# Mutating a minibinder against FAD synthase

The target is FAD synthase from a Nitrospirota bacterium, possibly a single domain of it. Its binding site combines an exposed strand edge with neighboring helices and loops.

Target sequence: MFCKRVREESLKKKLVVCAGTFDHLHLGHANFLKQAKVLGDELVVIVARDENVRHIKNILPEHNENERRESVEKTGIPDKAILGYTDKDIFKILENLKPDIIALGYDQRVSEEKIKERALLN

Starting minibinder, 94 residues: SREEKEELIRRAIAEFRRIAPGYPSPELELPDGTQFFRLPPPGAFESPAQRRIPEAMERLIGILARKRLSEMSDEELDEVLERLERAIELARAQ

The two are predicted to dock like this:
């Protein structure tokens, strides 16, 4: 058996961003946040606004967006929880937060083609 | 060779993802270096023991998230491969 020590050298902190509704926080949400946190040094969580959830799911969350954001912060797992943008434009996340890593939930879809096109234009 | 190690590691990651889909995995990398990771679905319910990411997996995931394989030293590549082989064995034992 070879014992190896991986030297972790980072001159810059890695920022991870993830997003979700986080209504009725439970152990599955905590596991999701911990898995996102392990990807980097700082984790910022984007909590979906009530209007965006209503627009997509045609139903309001049981807890309002501020309650959901505060609940996420109270877990102590993320470094910061913020409210999402009024549109669900992934490019606003890339432009405003400039994350090193975006952690996607299992059911979150992204248009790889559009993301690559936007990256090439910049 | 180094390229052979990188290819072996890519194949091992694909195998691990296939047999143990409950862990984060790289999905996409943009030209500017931004990485997308796919997180596993939450369980229907979890015991306190099941909530934890095993230490070996946490360390492996952290290594993969911090550097591209092309940026790793030969020693780092060896450690990634060793950890992947252990992870695959653990996943198959379950």
């Amino acid at each position: 058996m070879f014992c190896k020590r991986v030297r972790e050298e980072s001159l810059k902190k890695k920022l991870v961003v993830c997003a979700g509704t986080f209504d009725h926080l439970h152990l599955g949400h905590a596991n999701f946040l911990k898995q996102a946190k392990v990807l980097g040094d700082e984790l910022v969580v984007i909590v979906a606004r009530d209007e965006n959830v209503r627009h997509i799911k045609n139903i309001l969350p049981e807890h309002n967006e501020n309650e959901r954001r505060e609940s996420v912060e109270k877990t102590g797992i993320p470094d910061k929880a913020i409210l999402g943008y009024t549109d669900k434009d992934i490019f606003k996340i890339l432009e405003n937060l400039k994350p090193d890593i975006i952690a996607l939930g299992y059911d979150q879809r992204v248009s790889e083609e559009k993301i690559k096109e936007r990256a090439l234009l910049n | 060779s180094r390229e052979e190690k990188e290819e072996l590691i890519r194949r091992a990651i694909a195998e691990f993802r296939r047999i143990a889909p409950g862990y984060p995995s790289p999905e996409l990398e943009l030209p500017d270096g931004t990485q997308f990771f796919r997180l596993p679905p939450p369980g229907a319910f979890e015991s306190p023991a099941q909530r934890r990411i095993p230490e070996a997996m946490e360390r492996l995931i952290g290594i993969l998230a911090r550097k591209r394989l092309s940026e790793m030293s030969d020693e780092e590549l060896d450690e990634v491969l060793e950890r992947l082989e252990r992870a695959i064995e653990l996943a198959r034992a379950q």

The binder's second strand pairs with the target's backbone at Ile102 and Leu104, while its second helix lies against target Val38 and Leu39. All structures and binding effects here are computed estimates, presumably sensible but never measured. Each mutant is made from, and compared with, the reference: the best design so far.

## p.Glu58Ala

Glu58, in the binder's second helix, rests against target Val38. Predicted binding is essentially unchanged with alanine. Ala58 only grazes Val38, suggesting that this contact contributes little.

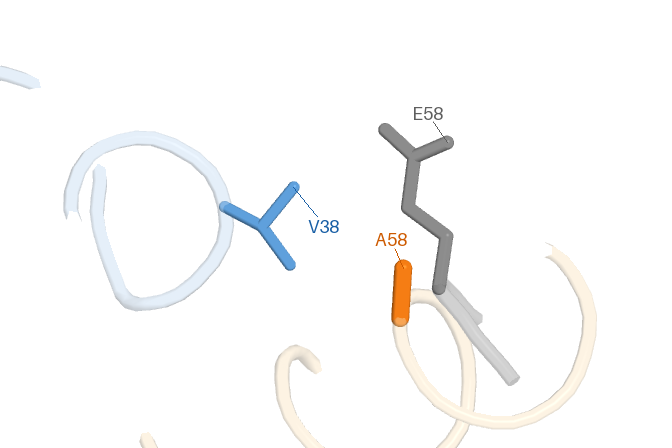
p.Glu58Ala beside target Val38, with the old side chain gray, the new one orange and target residues blue. Here and below, any dashes link polar atoms that lie close in one sampled model; the text counts only contacts that most of the models share.

## p.Pro24Ser

Binder loop residue Pro24 leans on target Gln35. The calculation has no clear preference between proline and serine. Ser24 just brushes target Gln35 and Leu39, and contacts gained elsewhere may offset the looser fit.

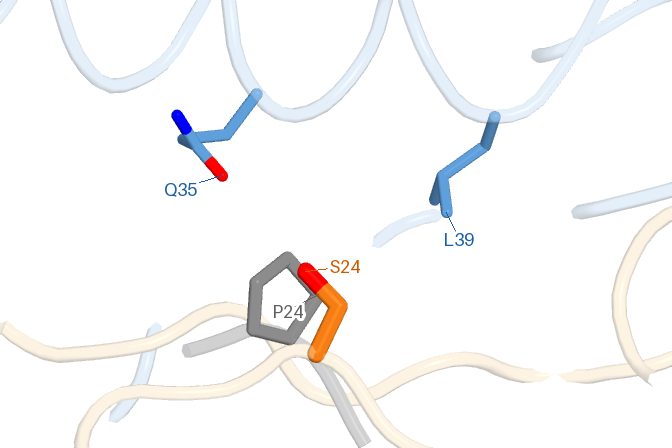
p.Pro24Ser with target Gln35 and Leu39.

## p.Arg38Tyr

Arg38, on the binder's pairing strand, contacts target Leu104 and Tyr106 and hydrogen-bonds to the backbone of Gly105 and Gln108. The tyrosine mutant is predicted to bind more weakly. It cannot be placed reliably, but a rigid ring probably cannot reproduce arginine's reach and hydrogen bonds.

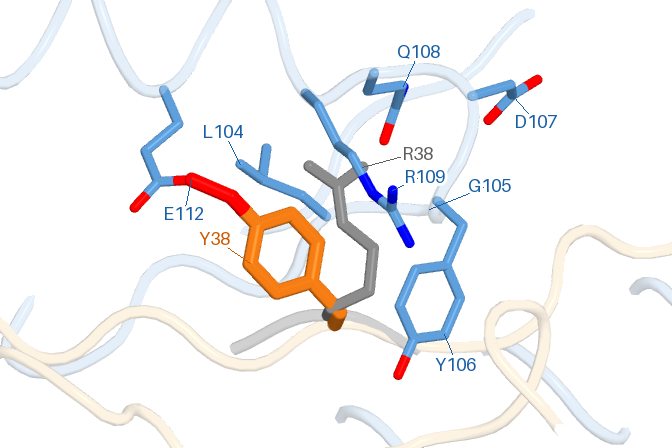
p.Arg38Tyr near target Leu104, Gly105, Tyr106 and Gln108.

## p.Arg59Glu and p.Gly62Leu

In the binder's second helix, Arg59 has no stable target contact and Gly62 hardly reaches target Val38. The double mutant is favored by the calculation and becomes the reference.

Glu59 meets target Cys3, as does binder Ile63, and Leu62 lies against target Arg7, while binder Glu58 leaves Val38. Broader packing on this target helix may explain the gain, though neither mutation can be credited alone.

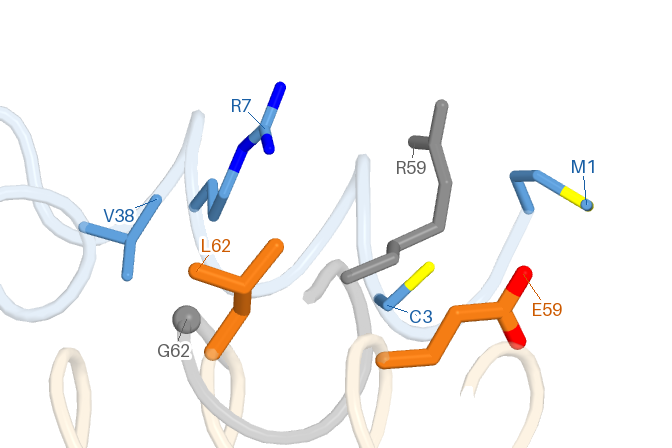
p.Arg59Glu and p.Gly62Leu with target Cys3, Arg7 and Val38.

## p.Leu62Met

The binder's new Leu62 touches target Arg7. Methionine is expected to bind about equally well, so leucine stays. Met62 reaches both Cys3 and Arg7 of the target, and either hydrophobic side chain seems adequate.

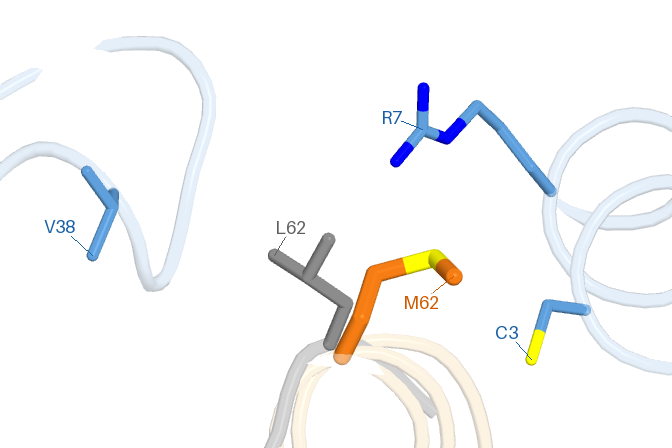
p.Leu62Met with target Cys3, Arg7 and Val38.

## p.Glu27Thr and p.Phe37Val

Glu27, on the binder's first strand, skims target Leu104. Phe37, on the second, contacts target Leu39 and Ile101 and shares backbone hydrogen bonds with Ile102 and Leu104. Predicted binding is far weaker for the pair, and no dependable pose emerges. Valine may leave the aromatic ring's space unfilled, but the two effects cannot be separated.

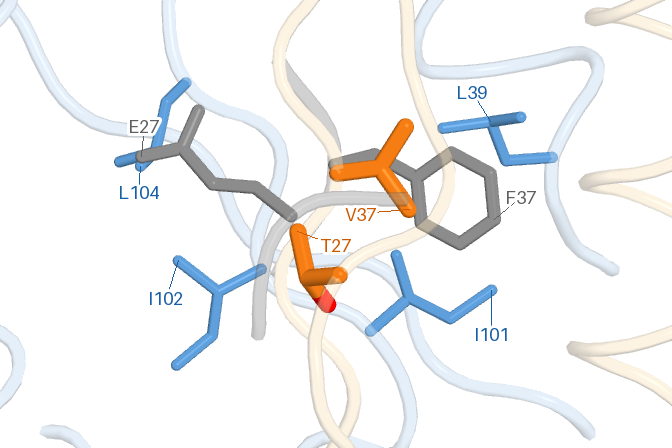
p.Glu27Thr and p.Phe37Val with target Leu39, Ile101, Ile102 and Leu104.

## p.Arg38Phe and p.Leu39Ser

Binder Arg38 hydrogen-bonds to the target loop, and the adjacent Leu39 nestles among target Phe32, Gln35, Ala36, Ala103 and Leu104. This mutant is strongly disfavored by the calculation. Its placement is uncertain, but phenylalanine lacks side-chain hydrogen-bond donors and serine is small and polar for a largely hydrophobic pocket, so either could be responsible.

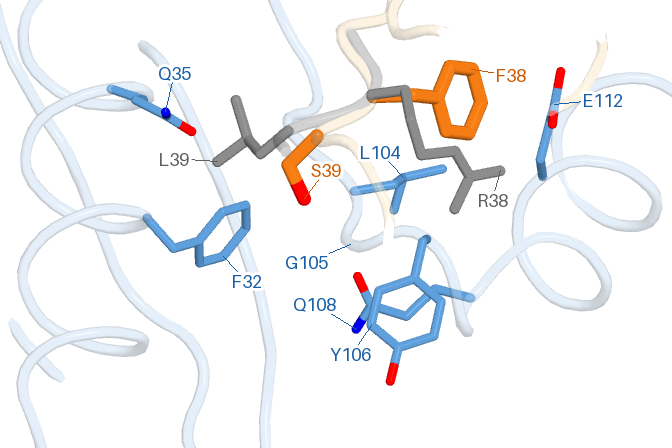
p.Arg38Phe and p.Leu39Ser with target Phe32, Gln35, Leu104, Tyr106 and Gln108.

## p.Pro41Asp

Pro41, in the loop after the binder's pairing strand, sits against target Tyr106. Aspartate leaves predicted binding about level. Asp41 keeps the contact, which apparently does not require a proline ring.

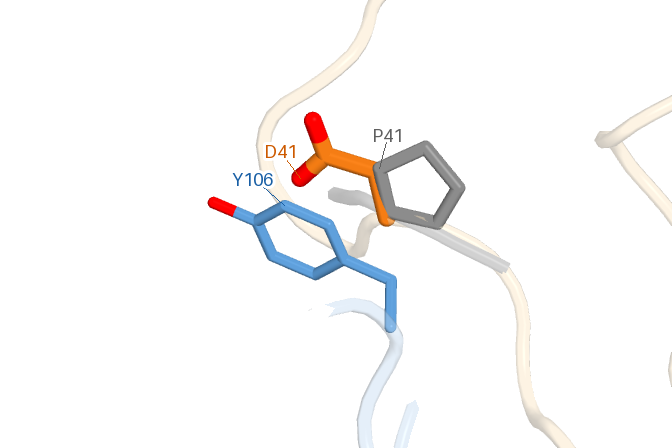
p.Pro41Asp beside target Tyr106.

## p.Leu39Met

Binder Leu39 occupies the pocket between the target's Phe32 helix and Ala103 strand. With methionine, the design is predicted to bind more tightly, and it becomes the reference.

Met39 keeps the same partners and the backbone hydrogen bond to target Leu104. Binder Gly22 gains a hydrogen bond to target Gln35, and binder Pro24 now touches target Leu39. The flexible, unbranched side chain may fit better and let the nearby loop settle.

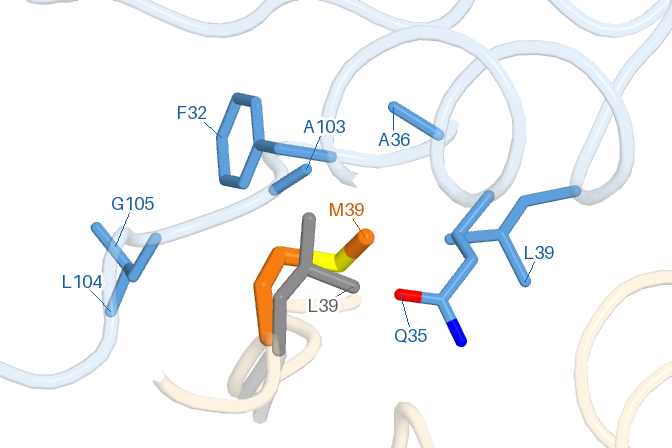
p.Leu39Met among target Phe32, Gln35, Ala36, Ala103 and Leu104.

## p.Met72Leu

Met72 lies in a binder loop without a lasting target contact. The leucine mutant is expected to be a weaker binder. Leu72 has no such contact either, so the interface contacts do not explain the result.

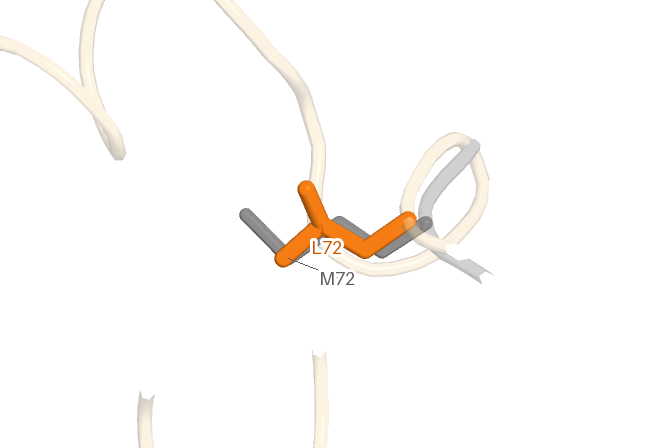
p.Met72Leu, with no target residue close enough to draw.

## p.Arg66Leu

Arg66, in the binder's second helix, forms a salt bridge with target Asp41 and a hydrogen bond to the Lys12 backbone. Leucine is disfavored by the calculation. Leu66 lies against target Val6 and Arg7, and binder Arg68 pairs with target Asp100, but these gains seemingly cannot replace the original polar anchor.

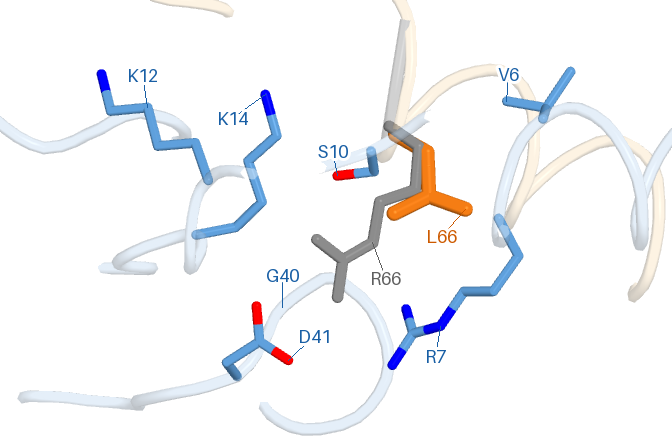
p.Arg66Leu with target Val6, Arg7, Lys12 and Asp41.

## p.Phe36Ile

On the binder's pairing strand, Phe36 covers target Ile102, Leu104 and Ile115. Isoleucine makes little difference to predicted binding and is not carried forward. Ile36 loses Ile115 but retains the other partners, so a smaller hydrophobic residue suited to strands appears sufficient.

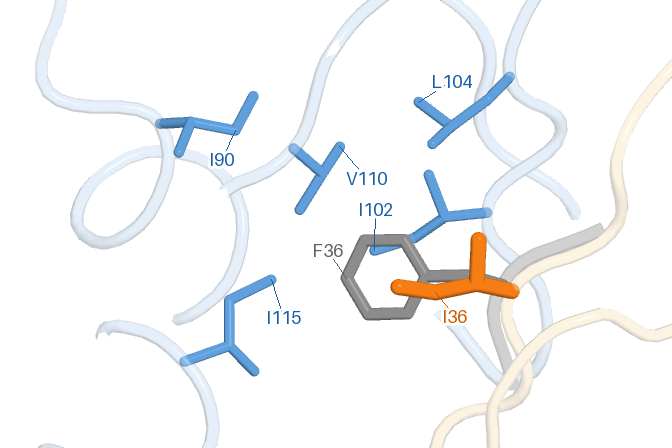
p.Phe36Ile with target Ile102, Leu104 and Ile115.

## p.Pro40Gly

Binder Pro40 follows the pocket-filling methionine and presses on target Gln35. Predicted binding is weaker with glycine. Gly40 makes only glancing contact with target Gln35 and Tyr106, and binder Gly22 loses its hydrogen bond. Proline probably supplies both packing and loop rigidity.

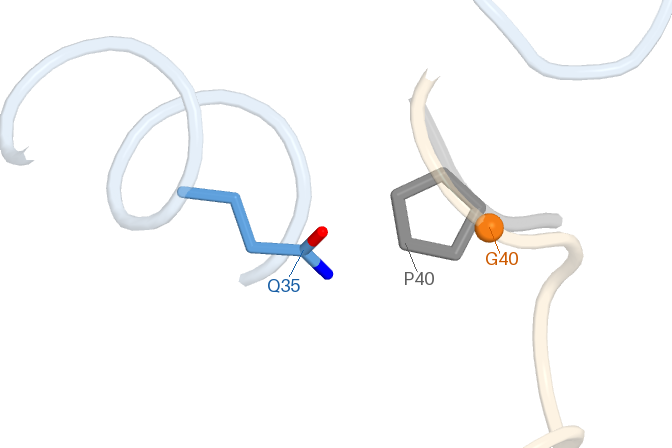
p.Pro40Gly beside target Gln35.

## p.Glu76Gly

Glu76, in the binder's third helix, lies against target Phe2. The glycine mutant is predicted to bind more weakly. That contact disappears, as do those of binder Val80 with Phe2 and binder Lys67 with target Val6. Glycine removes packing surface and may also loosen the helix.

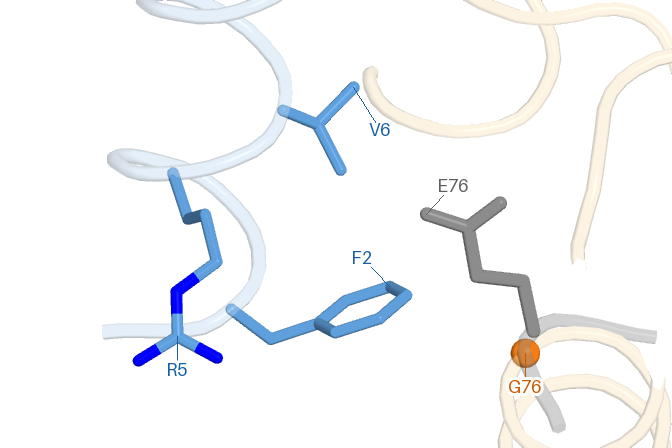
p.Glu76Gly with target Phe2, Arg5 and Val6.

## p.Ala65Gln

Ala65, in the binder's second helix, tucks against target Leu39. With glutamine, the design is expected to be a much weaker binder. Gln65 finds no steady partner, and the helix loses contacts with target Cys3 and Lys12. The larger side chain probably does not fit, displacing the helix.

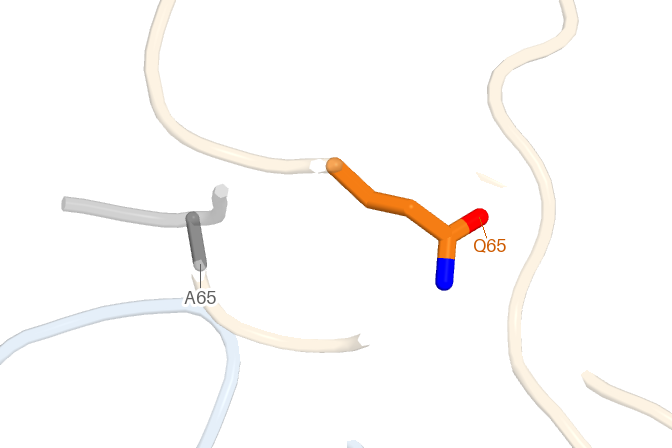
p.Ala65Gln, with the old binder overlaid on the new pose and no target residue close enough to draw.

## p.Met39Leu and p.Lys67Arg

Binder Met39 fills the pocket beside target Phe32, while binder loop residue Lys67 touches target Val6. Together, the mutations make predicted binding far weaker.

Leu39 keeps its backbone hydrogen bond to target Leu104 but no longer packs against it, and Arg67 has no stable contact. The drop exceeds the earlier gain from methionine, suggesting that Arg67 adds a cost despite preserving the charge.

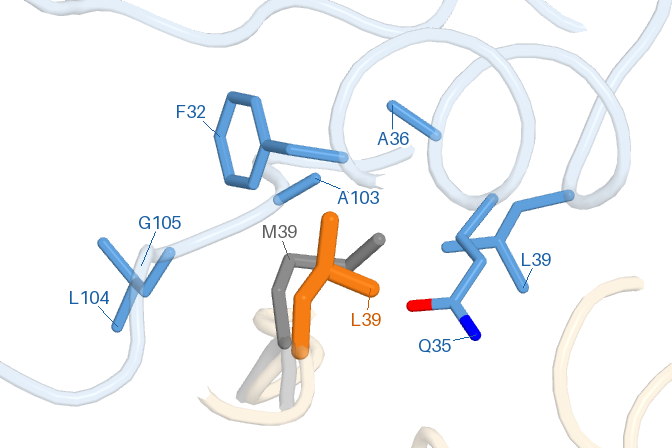
p.Met39Leu among target Phe32, Gln35, Ala36, Ala103 and Leu104.

## The resulting design

The best design overall carries p.Leu39Met, p.Arg59Glu and p.Gly62Leu. It is expected to be a far stronger binder than the starting design, with moderate confidence in its modelled interface.

Final sequence: SREEKEELIRRAIAEFRRIAPGYPSPELELPDGTQFFRMPPPGAFESPAQRRIPEAMEELILILARKRLSEMSDEELDEVLERLERAIELARAQ

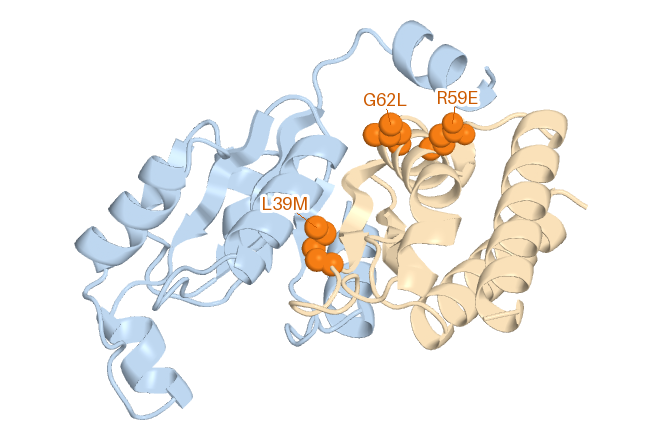
The final complex, with the target pale blue, the binder pale orange and the mutated side chains as orange spheres.

## What this target wants from a binder

The predictions favor a binder strand paired with target Ile102 and Leu104, carrying hydrophobic side chains: phenylalanine or isoleucine at binder position 36, and probably phenylalanine at 37. They prefer arginine at 38 to bond with the target loop, methionine at 39 to fill the pocket beside target Phe32, and proline at 40.

On the binder's helices, they favor Glu59 together with leucine or methionine at 62, a small Ala65 against target Leu39, Arg66 paired with target Asp41, and Glu76 against target Phe2. Met72 and probably Lys67 are worth keeping, whereas binder positions 24, 41 and 58 tolerate the substitutions tried.

The calculations argue against tyrosine at binder position 38, glycine at 40 or 76, added bulk at 65, and trading the salt bridge at 66 for hydrophobic contact.